# Fitting a minibinder to a helix and a strand edge

A tyrosine projects from a helix of the target, a cytoplasmic protein from Bacillales, beside the exposed edge of a β-strand. An 80-residue minibinder lies across both features.

Target sequence: MSTDTLERLYQLIAEKLVEIIPDEWKKIYLYAEILSDSRTIYFYYESQTLNRLVYSHNIPETYEVEESIYNDMLSELGQYFDALHAESKKISLEDWSSLTMYLDNTGKFSIDFDYKGKYKLGLGLQKVVWKYEVLGIYPSDEYYQKKLDDYLKNQEHN

Starting binder: MSDFSDVTFSDAQSELLRRMARNGASREELLAQLRRFFPNALRAVVRESPSGDLWLLASASKRDPKTNKRRVEFLNLPKN

Co-folded model of the target and the binder:
């Protein structure tokens, strides 16, 4: 019974994510962070029509989607991640704080649950680190270039 | 001993499972093959969606020691 709930949530998340994207895509990269008092969700996808990565929060501008419609769909996706976190905690699969999700157009779907608490880096640096580690994107801003380089240097010593 | 990627579907594994599904393999046959690919997975599940698609799931038994992350892998097999 309870394991069916997890599998259903995974399916709902994948289906909602596909619904949000008003385009054909090759691969989707999603970050979700669920804390006691906050939720952060964003993703990038490889657009087949635009032939580039598209940032999720640029969807309204990029495709002329009403911002309120996009925000509603993102909120629904967030509710599924809230439920996933709650169900994971309920059945003792450990209290993860964030995850990275990969979905490709061949039907492969991966979730990496993270327990290290990268949210402690602060919103700006956390996203910069994630974009570098997951997407291979080095920041263009010199302040964050230095912050990222320092972060990577510390990871080598650990 | 297993690393973070021990439940990751290779292209060859994915293609075999797709071929089995196209050829009418039962959910039990697909599950057996999934378990052969990932004998140490914490969970191995085959689930049918309302649309008739099959979802195969395997979850890693251990966290990756370098990253402290635990992986869950899925493969969606559409109904033709």
């Amino acid at each position: 019974m309870s394991t069916d709930t997890l599998e259903r949530l995974y399916q709902l998340i994948a289906e909602k994510l596909v619904e949000i994207i008003p385009d054909e895509w090759k691969k989707i990269y999603l970050y979700a962070e669920i804390l006691s008092d906050s939720r952060t969700i964003y993703f990038y996808y490889e657009s087949q029509t635009l032939n580039r990565l598209v940032y999720s929060h640029n969807i309204p501008e990029t495709y002329e989607v009403e911002e309120s419609i996009y925000n509603d769909m993102l909120s629904e996706l967030g509710q599924y991640f809230d439920a996933l976190h709650a169900e994971s905690k309920k059945i003792s699969l450990e209290d993860w704080s964030s995850l990275t999700m990969y979905l490709d157009n061949t039907g492969k779907f991966s979730i990496d649950f993270d327990y290290k608490g990268k949210y402690k880096l602060g919103l700006g640096l956390q996203k910069v680190v994630w974009k570098y580690e997951v997407l291979g994107i080095y920041p263009s801003d010199e302040y964050y270039q230095k912050k990222l380089d320092d972060y990577l240097k510390n990871q080598e010593h650990n | 001993m297993s690393d973070f990627s021990d439940v990751t579907f290779s292209d060859a594994q994915s293609e075999l499972l797709r071929r089995m599904a196209r050829n009418g393999a039962s959910r039990e046959e697909l599950l057996a093959q999934l378990r052969r690919f990932f004998p140490n997975a914490l969970r191995a599940v085959v689930r049918e969606s309302p649309s008739g698609d099959l979802w195969l799931l395997a979850s890693a038994s251990k966290r990756d020691p370098k990253t402290n992350k635990r992986r869950v892998e899925f493969l969606n097999l559409p109904k033709n």

All structures and binding changes here are computational predictions, not experimental observations.

The binder's third strand pairs with the target's backbone from Gly107 to Phe113, while its first two strands face the target helix bearing that tyrosine, Tyr10. Each mutant carries substitutions in the binder and is compared with its parent, the best design so far, called the incumbent.

## The second helix and a flanking loop

What does R36E do? Binder Arg36, in the second helix, has no lasting contact with the target.

Result: Predicted binding is essentially unchanged, and the incumbent stays. Glu36 makes no steady contact either, which probably explains why reversing the charge matters little.

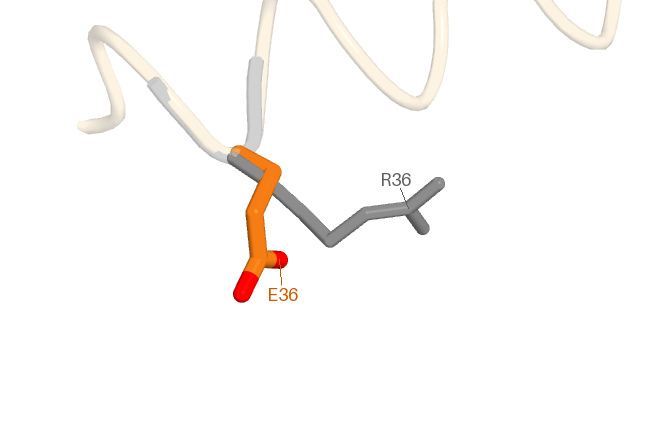
R36E, with no target residue near enough to draw; close-ups show the old side chain in gray, the new in orange and target residues in blue. These views use one predicted model apiece and draw its polar contacts as dashes; some don't hold up in repeat predictions, and the text doesn't count them.

What about N68S, which shortens a loop residue? Binder Asn68 rests against target Lys116.

Result: The modelled interface holds level, and the substitution is dropped. Ser68 only grazes target Tyr115 and Lys116, suggesting that the original contact contributes little.

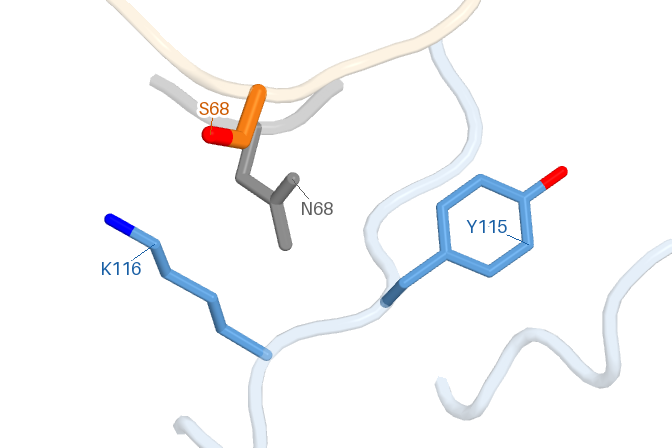
N68S beside target Tyr115 and Lys116.

## Around the target's tyrosine

What happens when N68S is joined by F74H? Binder Phe74, in the third strand, nestles against target Tyr10, Phe109 and Ile111 and shares a backbone hydrogen bond with Phe109.

Result: The pair gives a predicted loss. The mutant cannot be placed reliably, so its contacts are unknown. Since N68S alone is neutral, the likely cause is polar histidine entering a hydrophobic patch.

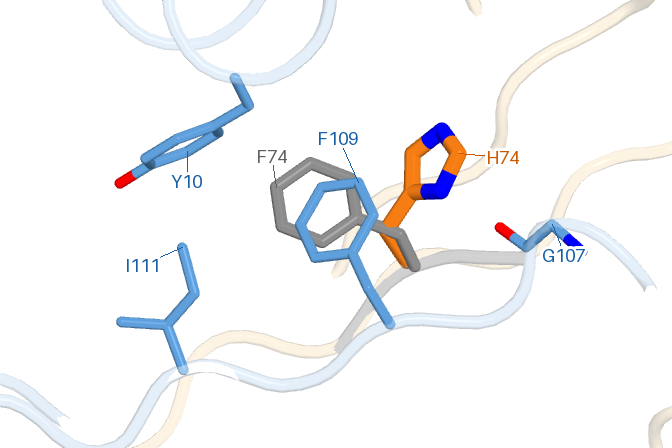
F74H with target Tyr10, Gly107, Phe109 and Ile111.

How does L57R fare? Binder Leu57 reaches from the second strand to target Tyr10.

Result: This substitution is expected to reduce affinity. No clear binding arrangement emerges, but pressing a charged group against the tyrosine plausibly costs both hydration and leucine's nonpolar fit.

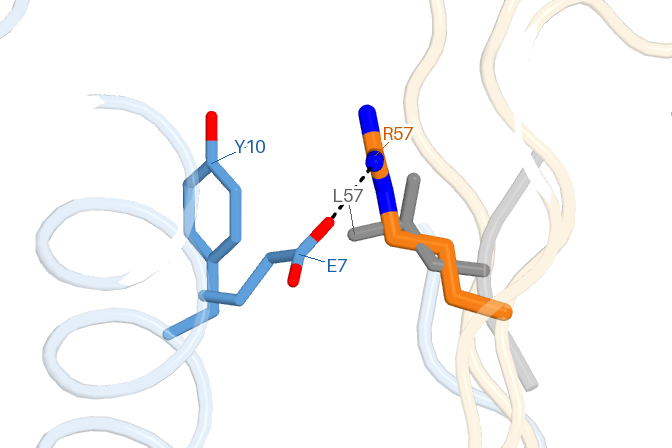
L57R near target Glu7 and Tyr10.

What does F74Y change? It adds a hydroxyl to the binder ring that meets target Tyr10, Phe109 and Ile111.

Result: The modelled interface deteriorates, and the binder's position becomes uncertain. As with histidine, the patch may offer a polar group no suitable partner.

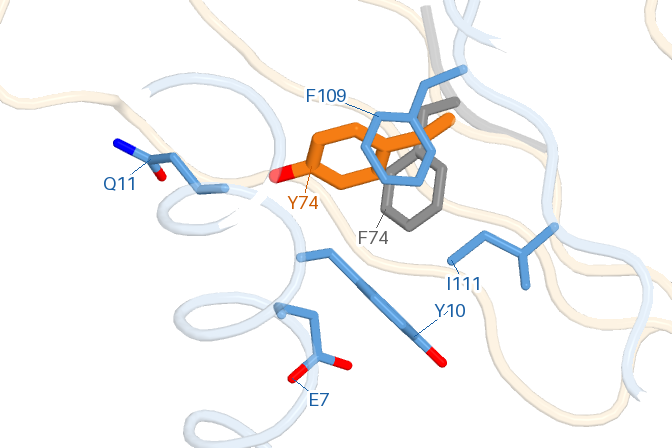
F74Y among target Glu7, Tyr10, Gln11, Phe109 and Ile111.

## Across from the target's Ser110

What do F4T and E73K do together? Binder Phe4 lies in a loop without steady target contact, while binder Glu73, in the third strand, touches and hydrogen-bonds to target Ser110.

Result: They are predicted to destabilize the complex, and no dependable contacts can be read. Lysine may suit the serine poorly, or losing Phe4 may disturb the binder itself.

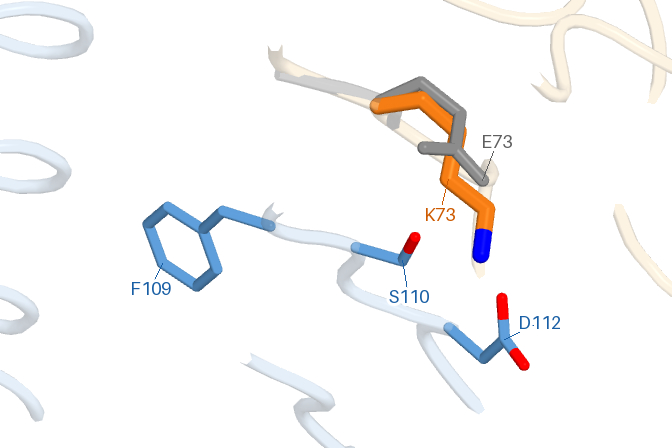
E73K, laid onto the incumbent's pose, with target Phe109, Ser110 and Asp112.

And E73F alone? An aromatic ring replaces the binder carboxylate that bonds to target Ser110.

Result: It is expected to hurt. The geometry is unresolved, but phenylalanine's side chain cannot replace that hydrogen bond, a likely reason.

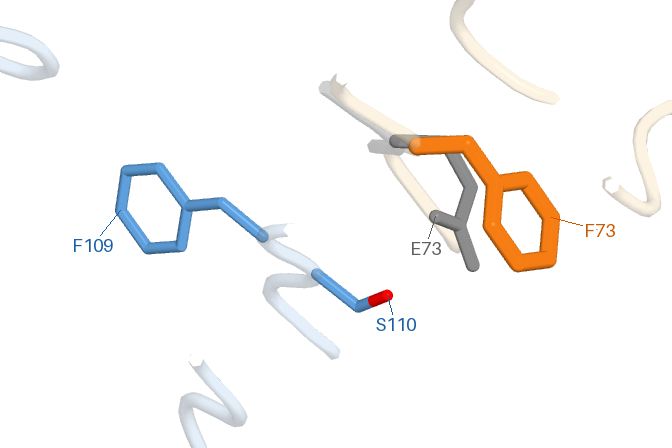
E73F, overlaid on the incumbent's pose, beside target Phe109 and Ser110.

What about E73D? The binder's acidic partner for target Ser110 becomes one carbon shorter.

Result: A predicted gain makes this mutant the incumbent. Asp73 keeps both the hydrogen bond and the packing with the serine, perhaps with less flexibility to surrender on binding. Elsewhere, binder Lys69 moves away from the like charge of target Lys118, and binder Leu75 loses touch with target Lys108.

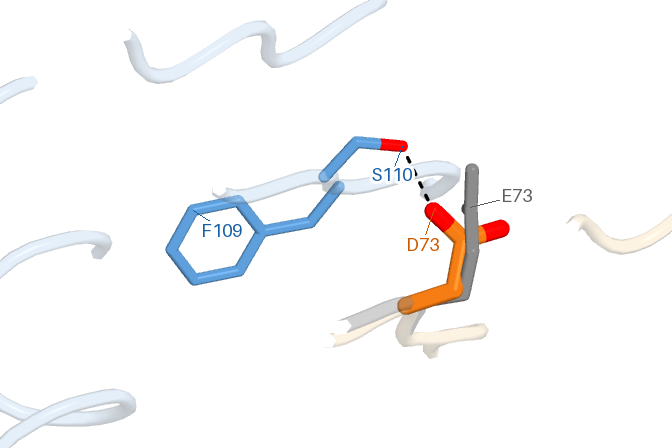
E73D beside target Phe109 and Ser110.

## The rim of the interface

What follows from S49D? Binder Ser49, in the first strand, only brushes target Gln11.

Result: The predicted loss is large, with no trustworthy placement. So faint a contact does not explain this, though a carboxylate may be costly in a confined spot.

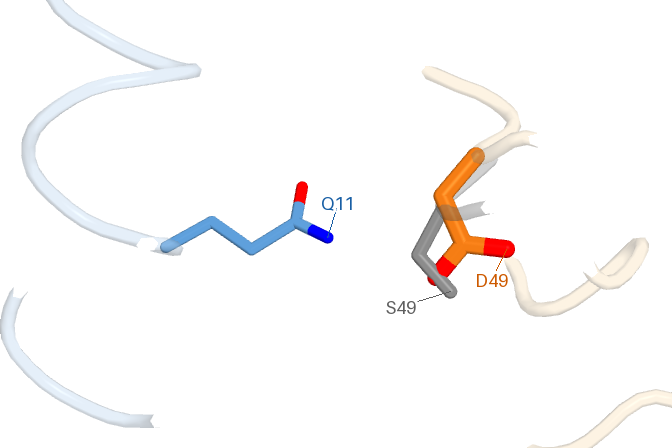
S49D next to target Gln11.

How do R18Q and L42G fare together? Binder Arg18, in the first helix, hydrogen-bonds to the backbone and side chain of target Thr106. Binder Leu42, in the first strand, has no regular target partner.

Result: Affinity is expected to fall sharply, and the binding mode is unclear. Glutamine may not reach the threonine, or glycine may loosen the strand; this mutant cannot separate the two.

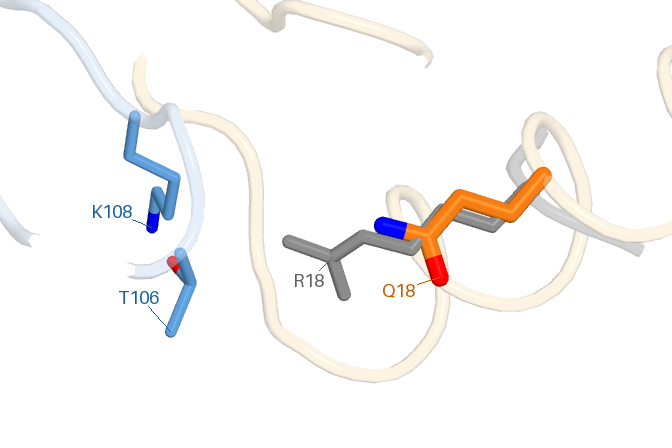
R18Q with target Thr106 and Lys108.

What does R70Y do? Binder Arg70, in the third strand, forms a salt bridge with target Glu94 and a backbone hydrogen bond with target Phe113.

Result: The modelled interface deteriorates severely, leaving no reliable structure. Tyrosine can still pair through its backbone, so the missing positive charge is the likelier cause.

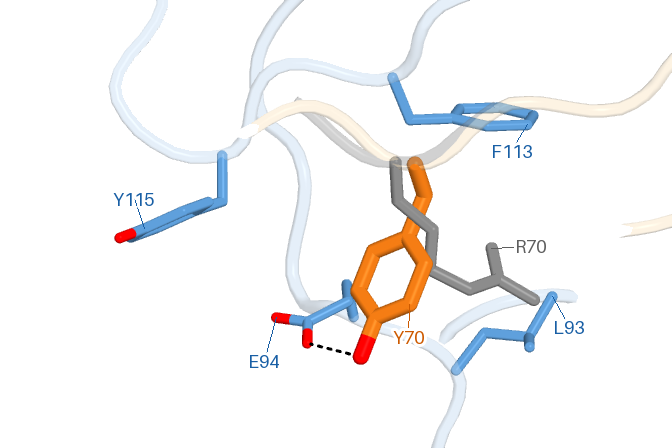
R70Y among target Leu93, Glu94, Phe113 and Tyr115.

What about V45L? Binder Val45, in the first strand, makes glancing contact with target Glu7.

Result: This is expected to hurt badly. The new contacts are undetermined, and the old one offers little explanation. Leucine may fit awkwardly while giving the nearby acid nothing in return.

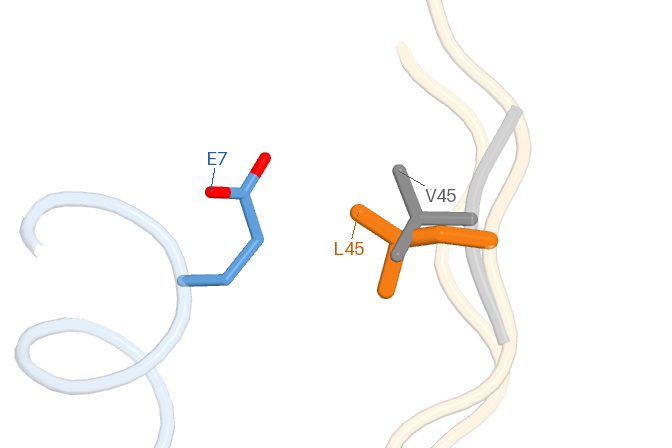
V45L beside target Glu7.

## Along the binder's sheet

What do S5E and F74M do together? Binder Ser5 is a loop residue with no persistent target contact, while Phe74 occupies the patch of target Tyr10, Phe109 and Ile111.

Result: The pair is predicted to stabilize the complex, and both join E73D in the incumbent. Met74 preserves the packing and backbone bond, Glu5 finds no steady partner, and binder Val45 settles against target Glu7. Flexible, nonpolar methionine may mould to the patch, although neither substitution is tested alone.

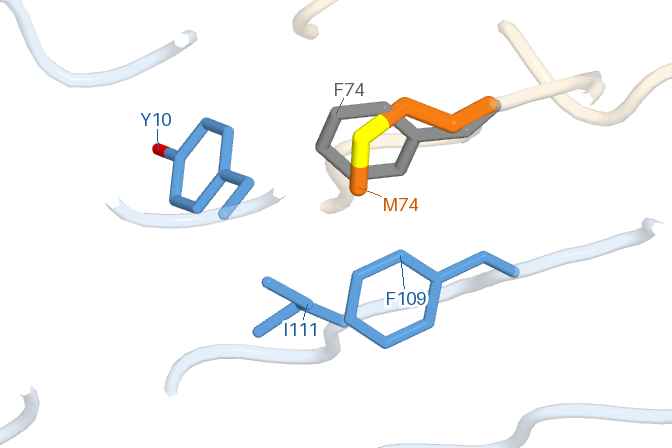
F74M against target Tyr10, Phe109 and Ile111.

What happens with R43N and K69M? Binder Arg43, in the first strand, forms a salt bridge with target Glu7. Binder Lys69, in the third, lies against target Asp112 and Asp114.

Result: A large loss is predicted, and the docking is uncertain. Each substitution removes a positive charge near target acids, so either or both could be responsible.

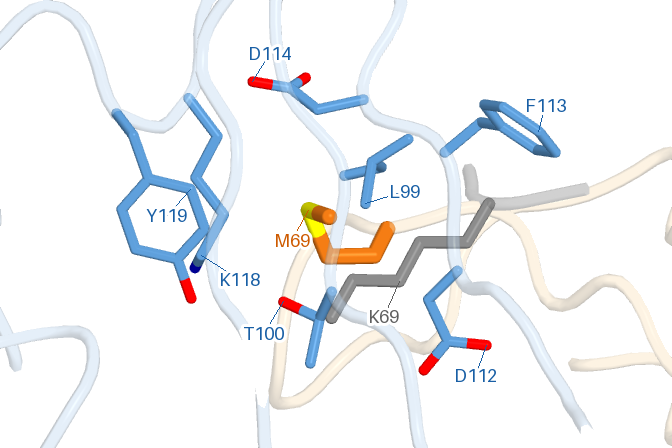
K69M with nearby target residues including Asp112, Phe113, Asp114 and Lys118.

How does V45R fare? Binder Val45 now leans on target Glu7.

Result: No appreciable change is predicted, so the incumbent keeps valine. Arg45 lies along target Glu7, forms a salt bridge with it and hydrogen-bonds to target Thr3; binder Arg47 also pairs with Glu7. These bonds may just repay the cost of ordering and dehydrating a long side chain, compensation that leucine lacks.

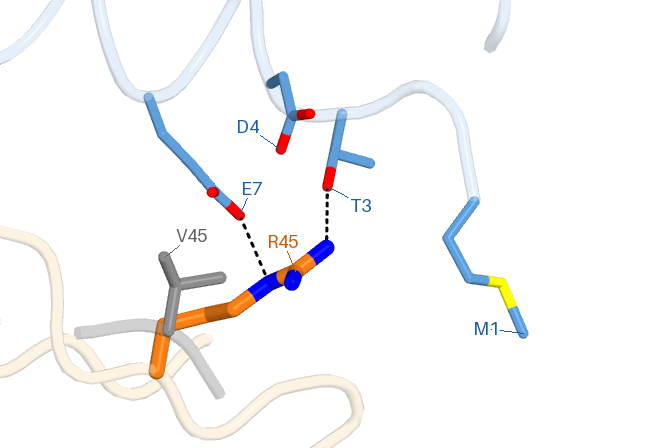
V45R with target Met1, Thr3, Asp4 and Glu7.

## The strand tip and the helix face

What does N76I do? Binder Asn76, in the third strand, sits against target Gly107, and their backbones share a hydrogen bond.

Result: It is expected to enhance affinity greatly and enters the incumbent. Ile76 keeps the same contacts, binder Trp55 gains one with target Tyr10, and binder Lys69 again nears target Lys118. Contacts alone hardly explain the size of the gain. Isoleucine favors β-strands and may steady the pairing while covering nonpolar surface.

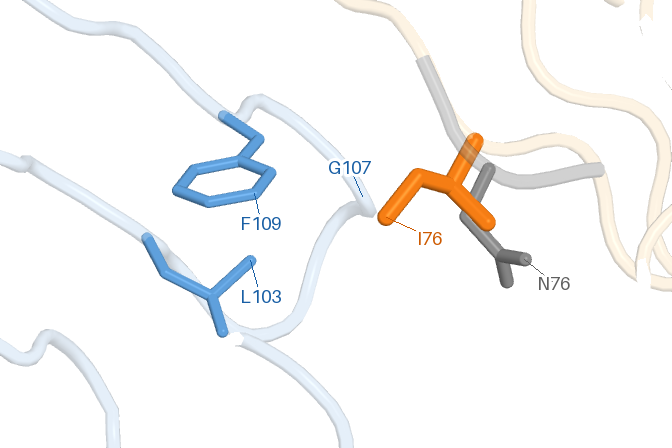
N76I near target Leu103, Gly107 and Phe109.

What about V45R combined with S59Y? In this incumbent, binder Val45 only skims target Glu7, and binder Ser59, in the second strand, has no steady target contact.

Result: The modelled interface improves, and both are kept. Arg45 forms salt bridges with target Asp4 and Glu7, while Tyr59 covers target Thr3 and Glu7 and hydrogen-bonds to the latter. Binder Leu42 and Arg43 engage target Met1, though Arg43 gives up Glu7 and binder Arg47 loses its bond to target Gln11. The neutral V45R on an earlier incumbent points to Tyr59 or the combination, but S59Y is never tested alone.

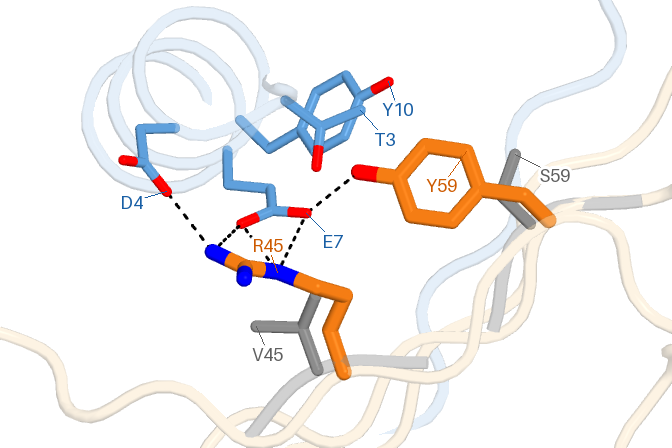
V45R and S59Y with target Thr3, Asp4, Glu7 and Tyr10.

## The whole interface

That mutant is the best design overall, carrying S5E, V45R, S59Y, E73D, F74M and N76I for a large predicted gain over the start.

Final binder: MSDFEDVTFSDAQSELLRRMARNGASREELLAQLRRFFPNALRARVRESPSGDLWLLAYASKRDPKTNKRRVDMLILPKN

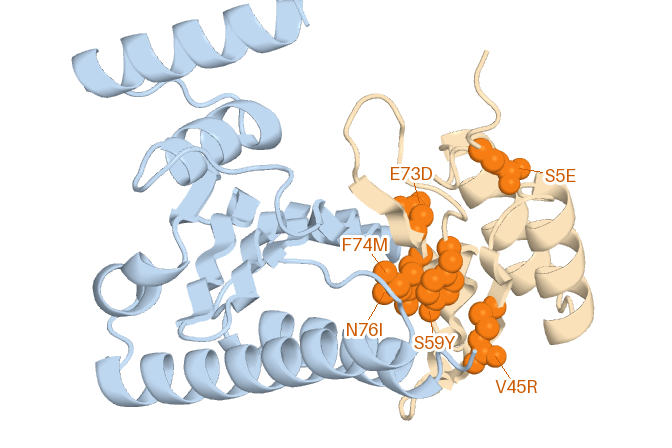
The final complex, with the target in pale blue, the binder in pale orange and side chains that differ from the start as orange spheres.

The predictions favor a binder strand that pairs with the target's edge through positions 70, 72, 74 and 76, with isoleucine at 76 and a short acid at 73 facing target Ser110. Around target Tyr10, Phe109 and Ile111, they favor hydrophobic side chains such as binder Trp55, Leu57 and Met74.

Toward the rim, the preference turns polar. Binder Arg70 meets target Glu94, Lys69 and Arg71 lie by target Asp112, and Arg18 bonds to target Thr106. Binder Arg45, Arg47 and Tyr59 together cover the acidic start of the target helix.

In the binder, the predictions argue against polar rings at 74, arginine at 57, phenylalanine at 73 and stripping positive charges from beside target acids. Even light contacts deserve care, since aspartate at 49 and leucine at 45 each bring a large predicted loss.